# Mutating a minibinder against glutamyl-tRNA amidotransferase

The target is glutamyl-tRNA amidotransferase from Katanobacteria.

Target sequence: MPYNNNMIRDTIKSDVITALKAGEKEKASFLRVLVSEMQMLELTLKSQNKELTDDDALTVLKKEVKRRKEAIEIYTTAGESNKVLKEESEIAIISEYLPEQIGEDAIKEIVEHVISENPDADFGTIMKAVMAQTKGQADGNIVRNIVQTQLLT

Starting binder: DDEDEDEDEENYYLARRLYYRELWARLASIRALIKTSGGPSPEAIKEFAELLDALDRAEEEMAEFLFDDDR

Modelled complex:
């Protein structure tokens, strides 16, 4: 059986060193944030006799993305454009370590396929089928917008 | 001697761990407050930004501990 080591945390730790050697101080500083989050989770897990897994590391990264998207919502509503840009740049860094996200063009193809196979289906049925087929690798808001657009035409 | 410095590092790490968890809890609380009050007030935005800045500083300080031991 394959072993699950924490390759994600180790990759990020290695990339901190690489960024420091390359003089990329802002990137290195942010990557340290990600490592520290995982180390804090690891301490909690060890108190429960558990080890940090790659699934735990992914959960940390996804939580960091979600919180930054929530900050962007707040800052956009308040007109804080510089803060939005900062949050967006950090999301871009985190995204390098997440599983492949399905691009918008690929989502459109999946939506077209689902609609063509279910010509009588309503919006909710199409959404459910598309979300199941993308398996969480697509933003639900993006999928919703594409489904709405294609059903209107 | 050098053992006193090692104990200071452990106490610092533990204090930063607790502080870090507090910052994340406060971020969650202020975010929820903004959503339930129908929009961000200037005070809520300032506190949110200050917590994010404090988090960045806490992480940078923790990372210095990690890489000073490697050097």
């Amino acid at each position: 059986m394959p072993y699950n080591n924490n390759m994600i945390r180790d990759t990020i730790k290695s990339d901190v060193i690489t960024a420091l050697k390359a003089g990329e101080k802002e990137k290195a500083s942010f990557l340290r944030v990600l490592v520290s989050e995982m180390q804090m989770l690891e301490l909690t897990l060890k108190s429960q006799n558990k080890e940090l897994t790659d699934d735990d590391a992914l959960t940390v990264l996804k939580k960091e993305v979600k919180r930054r998207k929530e900050a962007i919502e707040i800052y956009t509503t308040a007109g804080e454009s510089n803060k939005v840009l900062k949050e967006e740049s950090e999301i871009a860094i985190i995204s390098e370590y997440l599983p492949e996200q399905i691009g918008e063009d690929a989502i459109k193809e999946i939506v077209e396929h689902v609609i063509s196979e279910n010509p009588d289906a309503d919006f909710g049925t199409i959404m459910k089928a598309v979300m199941a087929q993308t398996k969480g690798q697509a933003d639900g808001n993006i999928v919703r917008n594409i489904v709405q657009t294609q059903l209107l035409t | 001697d050098d053992e006193d410095e090692d104990e200071d590092e452990e106490n610092y790490y533990l204090a930063r761990r607790l502080y870090y968890r507090e910052l994340w809890a406060r971020l969650a609380s202020i975010r929820a407050l903004i959503k339930t009050s129908g929009g961000p007030s200037p005070e809520a935005i300032k506190e949110f930004a200050e917590l994010l800045d404090a988090l960045d500083r806490a992480e940078e300080e923790m990372a210095e501990f990690l890489f000073d031991d490697d050097r």

All structures and binding outcomes here are computer predictions, not measurements.

## p.Ala49Phe

Could p.Ala49Phe give the binder a tighter hold on the target?

No, the predicted hold is looser than that of the reference, the best design so far and for now the starting binder. Ala49, on the binder's second helix, only grazes target Tyr75 and Lys83. The mutant has no reliable pose, perhaps because the ring lacks room.

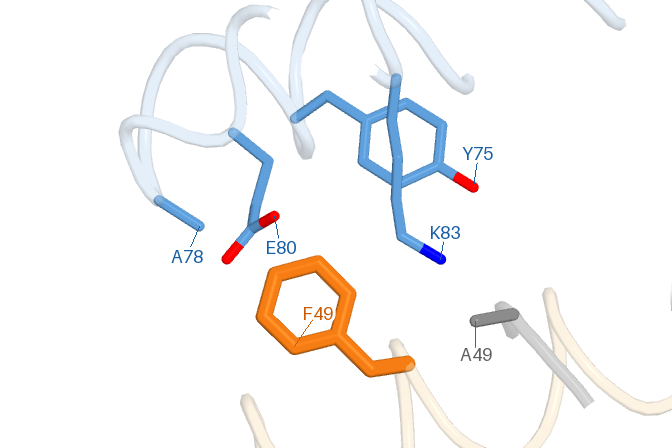
p.Ala49Phe, with the old side chain gray, the new one orange, and target Tyr75, Ala78, Glu80 and Lys83 blue. Here and below, any dashes link polar atoms that lie close in one sampled model; the text follows the consensus of the predictions, so the two can differ.

## p.Arg21Tyr

Does p.Arg21Tyr strengthen binding to the target?

No, predicted binding stays about the same, so the reference stands. Arg21, on the binder's first helix, has no lasting target contact to lose. The mutant's placement is uncertain, leaving the tyrosine's role unknown.

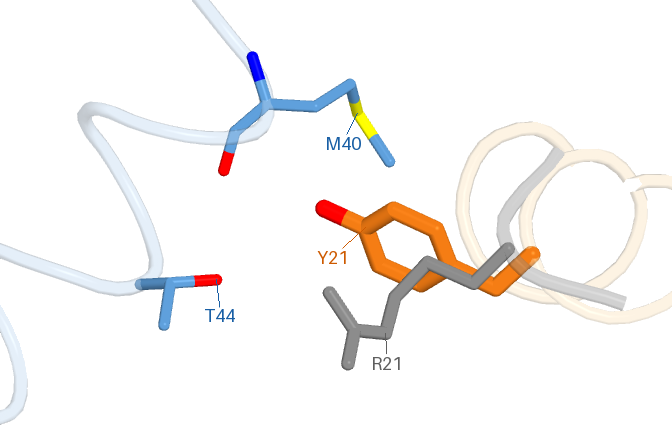
p.Arg21Tyr overlaid on the reference pose, with target Met40 and Thr44.

## p.Tyr20Pro/p.Ala63Glu

How is the thermodynamic favorability of binding affected by p.Tyr20Pro/p.Ala63Glu?

It is predicted to go down. Binder Tyr20 rests against and hydrogen-bonds to target Glu37, while binder Ala63 meets target Arg32. The mutant cannot be placed reliably. Proline removes the ring and may disrupt the first helix, but either mutation could be responsible.

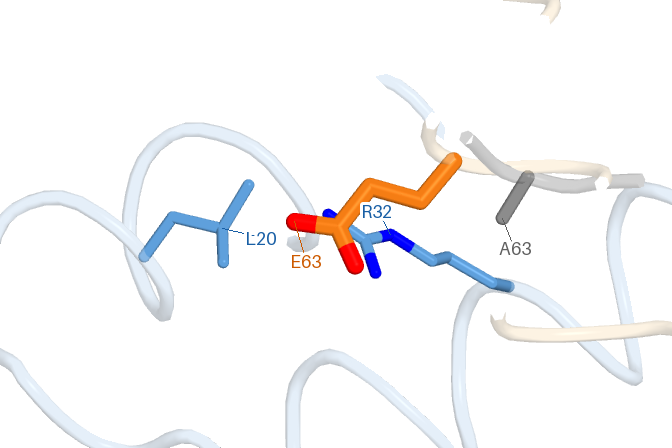
p.Ala63Glu overlaid on the reference pose, with target Leu20 and Arg32.

## p.Ile45Val

Is binding worse or better with p.Ile45Val?

Better, as modelled, and this mutant becomes the reference. Both side chains touch target Ala78 from the second helix. Further along, binder Ala49, Leu52 and Glu59 gain packing against target Tyr75, Arg67 and Glu37, respectively. The smaller valine may let the helix settle closer.

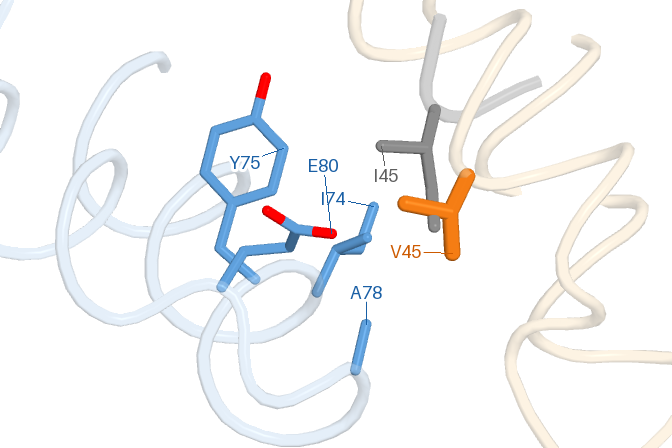
p.Ile45Val with target Ile74, Tyr75, Ala78 and Glu80.

## p.Phe48Trp

Could p.Phe48Trp tighten the binder's hold?

No, a looser hold is expected. Binder Phe48, on the second helix, covers a hydrophobic patch of target Ala71, Ile74 and Tyr75. No dependable pose emerges with tryptophan, suggesting that its double ring is too large.

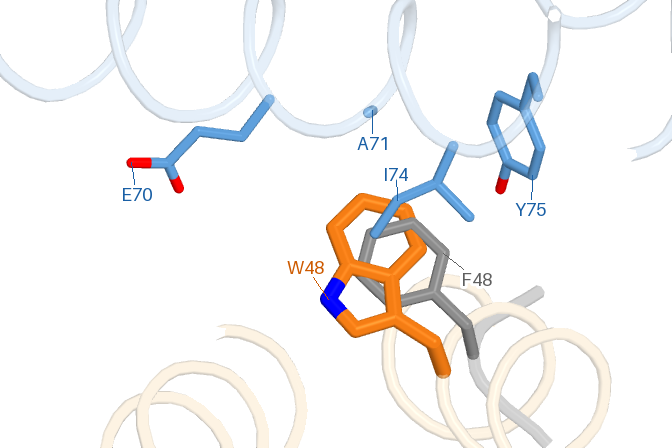
p.Phe48Trp with target Glu70, Ala71, Ile74 and Tyr75.

## p.Leu52Met

Does p.Leu52Met strengthen binding?

Yes, it strengthens predicted binding and is carried forward. This second-helix position keeps its contact with target Arg67 and trades target Tyr75 for Ala71. Binder Asp56 gains a salt bridge to target Arg68, though it also nears the like-charged target Glu90. Flexible, unbranched methionine may follow this surface better than leucine.

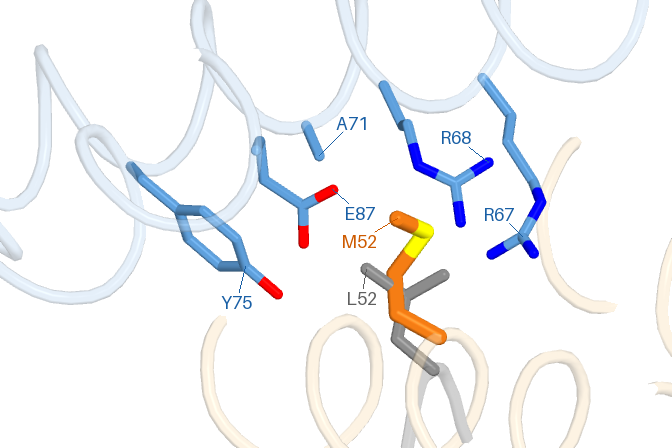
p.Leu52Met with target Arg67, Arg68, Ala71 and Tyr75.

## p.Ile34Trp

What does p.Ile34Trp do to the thermodynamic favorability of binding?

It drops sharply in the prediction. Both side chains meet target Ile74 from the first helix, but the bulkier one appears to shift the interface. Despite some new packing elsewhere, binder Ala49, Met52 and Asp56 lose their respective contacts with target Tyr75, Ala71 and Arg68.

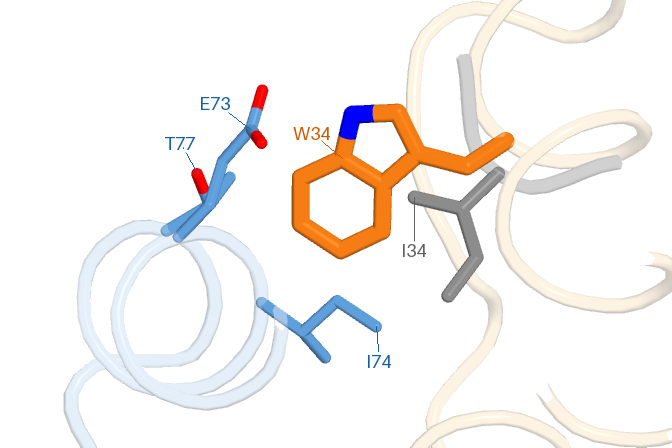
p.Ile34Trp with target Glu73, Ile74 and Thr77.

## p.Glu7Ala

Is binding worse or better with p.Glu7Ala?

Neither; computed binding is essentially unchanged, and the mutation is not kept. This position, early in the first helix, makes no persistent target contact with either side chain. Binder Tyr20 picks up target Met40 without evident benefit.

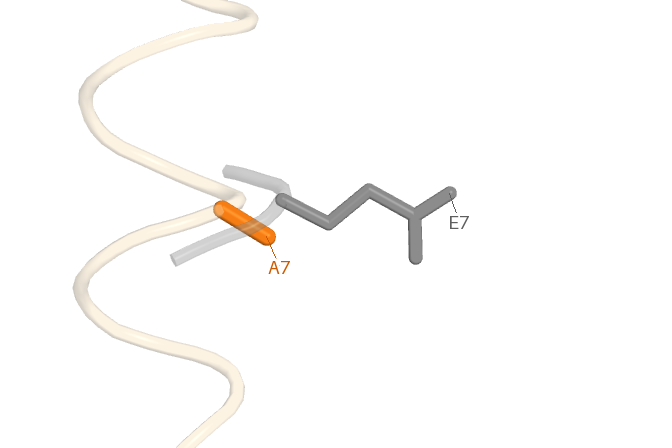
p.Glu7Ala, with the reference overlaid on the mutant's pose and no target residue near enough to draw.

## p.Ala63Val

Could p.Ala63Val give the binder a tighter hold?

No, the modelled hold loosens. In the current reference, binder Ala63 lies against target Val33, late in the second helix. Valine instead meets target Arg32 and Ser36, with a backbone hydrogen bond to the latter. These contacts do not explain the decline, though valine's weaker preference for helices might contribute.

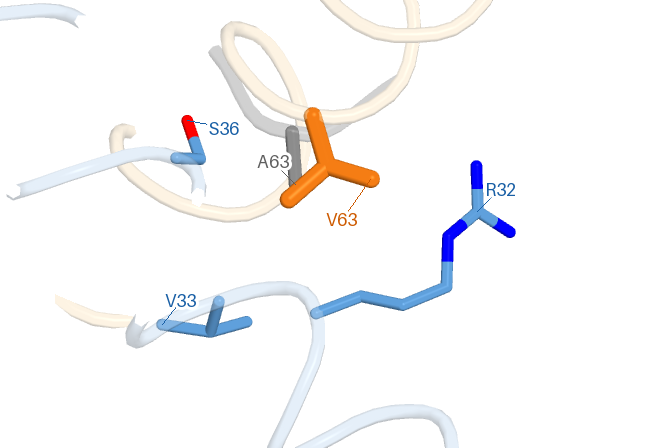
p.Ala63Val with target Arg32, Val33 and Ser36.

## p.Leu55Val

Does p.Leu55Val make binding stronger?

No, predicted binding gets weaker. Binder Leu55 leans on target Arg67 from the second helix, and valine seems too short to maintain that contact. The salt bridge from binder Asp56 to target Arg68 also disappears.

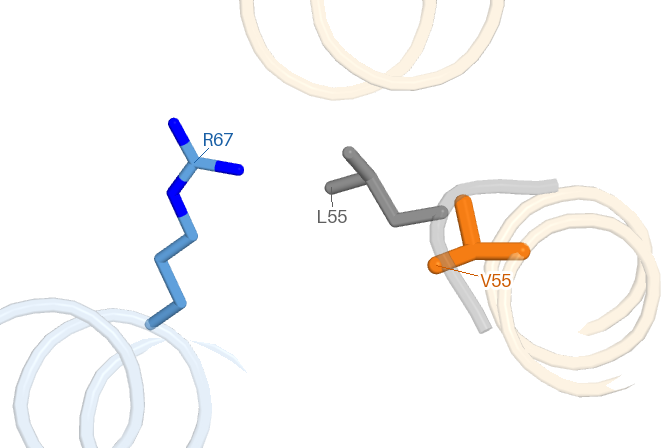
p.Leu55Val with target Arg67.

## p.Ala49Ser/p.Glu60Arg

How does p.Ala49Ser/p.Glu60Arg affect the thermodynamic favorability of binding?

It is computed to go up, and both second-helix mutations enter the reference. Binder Ala49 now sits against target Tyr75 and Lys83; serine keeps the former contact and hydrogen-bonds to the lysine. Binder Glu60 only brushes target Val33, whereas the longer arginine hydrogen-bonds to target Ser29. Either new bond may help, outweighing a lost salt bridge between binder Arg31 and target Glu73.

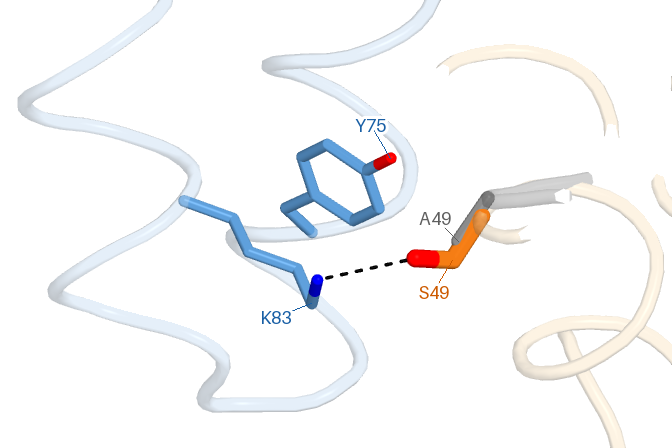
p.Ala49Ser with target Tyr75 and Lys83.

## p.Glu59Gln

Is binding worse or better with p.Glu59Gln?

Better, by prediction, making this the new reference. Binder Glu59, on the second helix, forms a salt bridge with target Arg67 but lies close to the acidic target Glu37 and Glu64. Neutral glutamine keeps the packing against target Val33 and Glu37 and hydrogen-bonds to target Glu64 and Arg67, probably relieving repulsion. Binder Arg31 also regains its bridge to target Glu73.

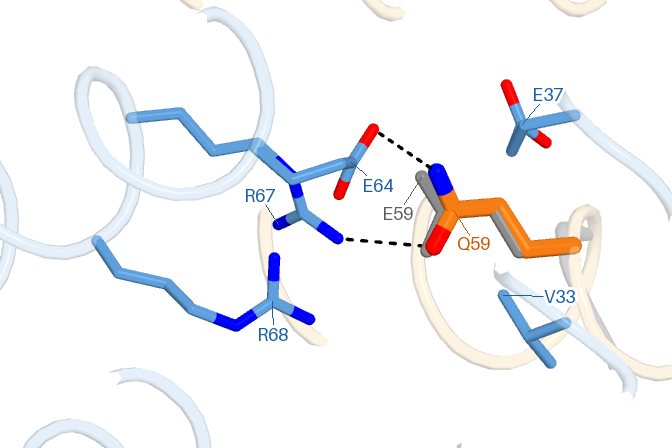
p.Glu59Gln with target Val33, Glu37, Glu64 and Arg67.

## p.Ile34Tyr

Could p.Ile34Tyr tighten the hold on the target?

No, the predicted hold is far looser. Tyrosine still touches target Ile74, and binder Gln59 adds a hydrogen bond to target Glu37, but binder Arg31 loses its bridge to target Glu73. Together with the tryptophan result, this suggests that large aromatics fit poorly here.

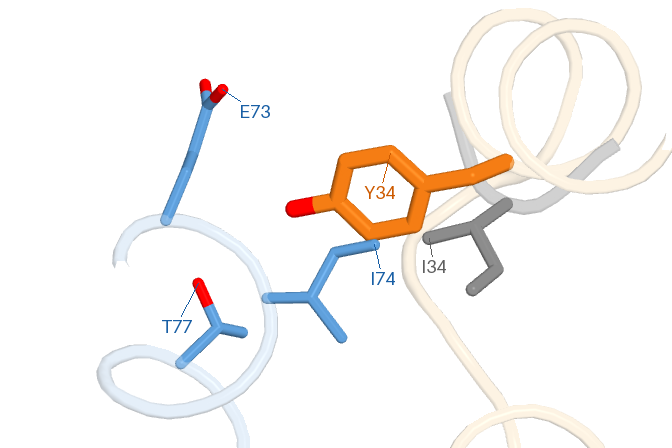
p.Ile34Tyr with target Glu73, Ile74 and Thr77.

## p.Leu55Asp

Does p.Leu55Asp strengthen binding?

No, modelled binding gets much weaker. Aspartate replaces leucine's packing against target Arg67 with a salt bridge, while neighboring binder Asp56 loses its bridges to target Arg67 and Arg68. As the valine mutant also suggests, a longer nonpolar side chain seems to suit this spot, perhaps by lying along the arginine's hydrocarbon stem.

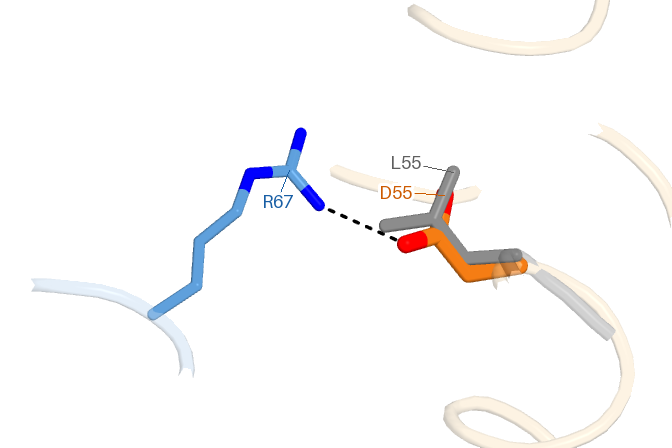
p.Leu55Asp with target Arg67.

## p.Lys35Arg

How is the thermodynamic favorability of binding affected by p.Lys35Arg?

It is predicted to be about the same, so lysine stays. Neither positive side chain steadily engages the target from this first-helix position. Binder Arg60 loses its hydrogen bond to target Ser29 at no apparent cost.

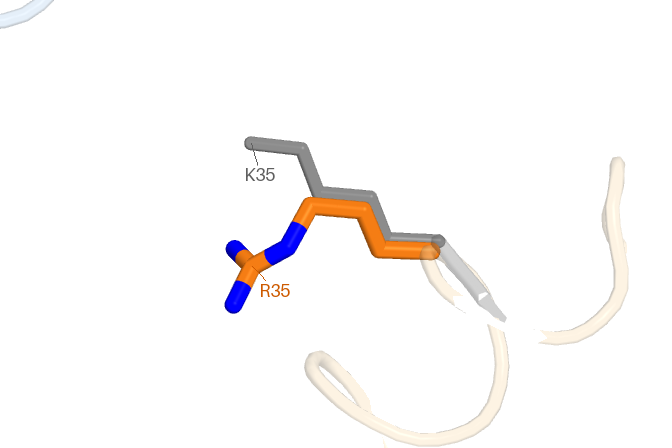
p.Lys35Arg, with no target residue near enough to draw.

## p.Leu27Ile/p.Met62Leu

Is binding worse or better with p.Leu27Ile/p.Met62Leu?

Worse, as computed. Binder position 27, on the first helix, has no stable target contact before or after. On the second, Leu62 keeps methionine's contact with target Met40 and adds target Ser36. However, binder Trp24, Met52 and Asp56 lose their respective interactions with target Lys63, Ala71 and Arg67. The two mutations' effects cannot be separated.

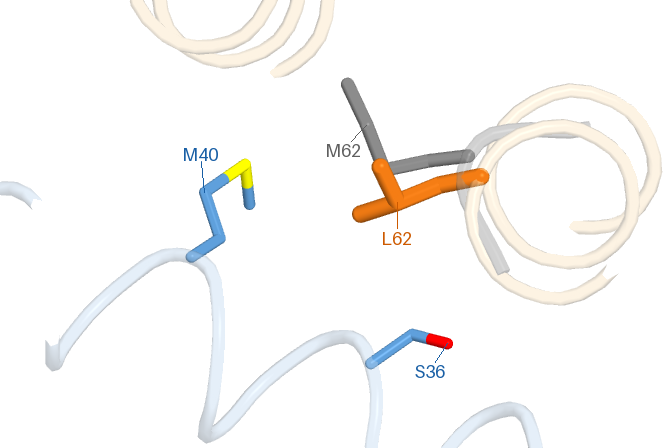
p.Met62Leu with target Ser36 and Met40.

## p.Gly39Ser/p.Met62Leu

Could p.Gly39Ser/p.Met62Leu give the binder a tighter hold?

No, the expected hold stays similar, and neither mutation is kept. Binder position 39, in the loop between the helices, finds no steady target partner either way, while Leu62 preserves the contact with target Met40. This hints that p.Leu27Ile causes the previous decline, although p.Met62Leu is never tested alone.

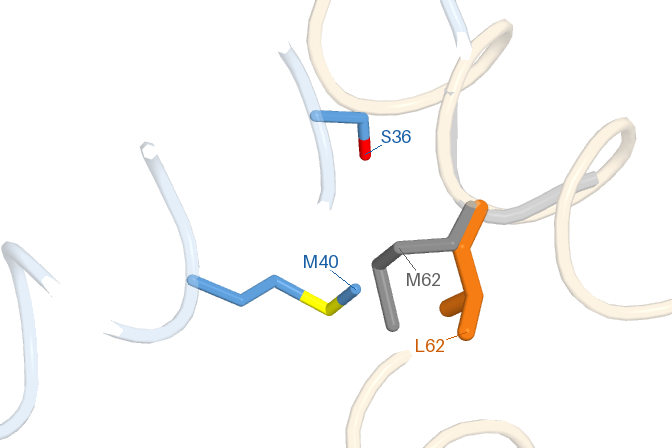
p.Met62Leu in this mutant, with target Ser36 and Met40.

## What the target wants from a binder

The best design carries p.Ile45Val/p.Ala49Ser/p.Leu52Met/p.Glu59Gln/p.Glu60Arg and is predicted to bind far better than the starting binder.

Final binder: DDEDEDEDEENYYLARRLYYRELWARLASIRALIKTSGGPSPEAVKEFSELMDALDRAQREMAEFLFDDDR

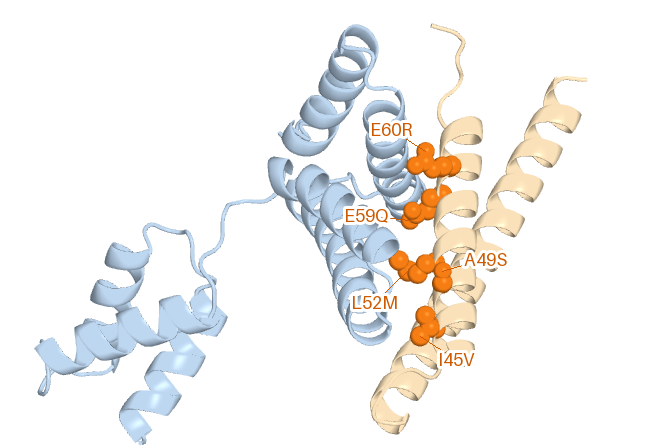
The final complex, with the target pale blue, the binder pale orange and side chains that differ from the start as orange spheres.

The predictions favor closely fitting nonpolar side chains against target Ala71, Ile74, Tyr75 and Ala78, supplied by binder Ile34, Val45, Phe48 and Met52. Around target Arg67, they favor leucine at binder position 55 and neutral, hydrogen-bonding glutamine at 59, with binder Asp56 providing salt bridges. Small, polar Ser49 and long, positive Arg60 on the binder are favored as a pair. Binder Tyr13, Arg17, Tyr20 and Met62 also surround target Met40, though none is tested alone.

The predictions disfavor large aromatics at binder positions 34 and 49, tryptophan at 48, valine or aspartate at 55, and valine at 63. A new contact is best judged alongside what the rest of the interface loses.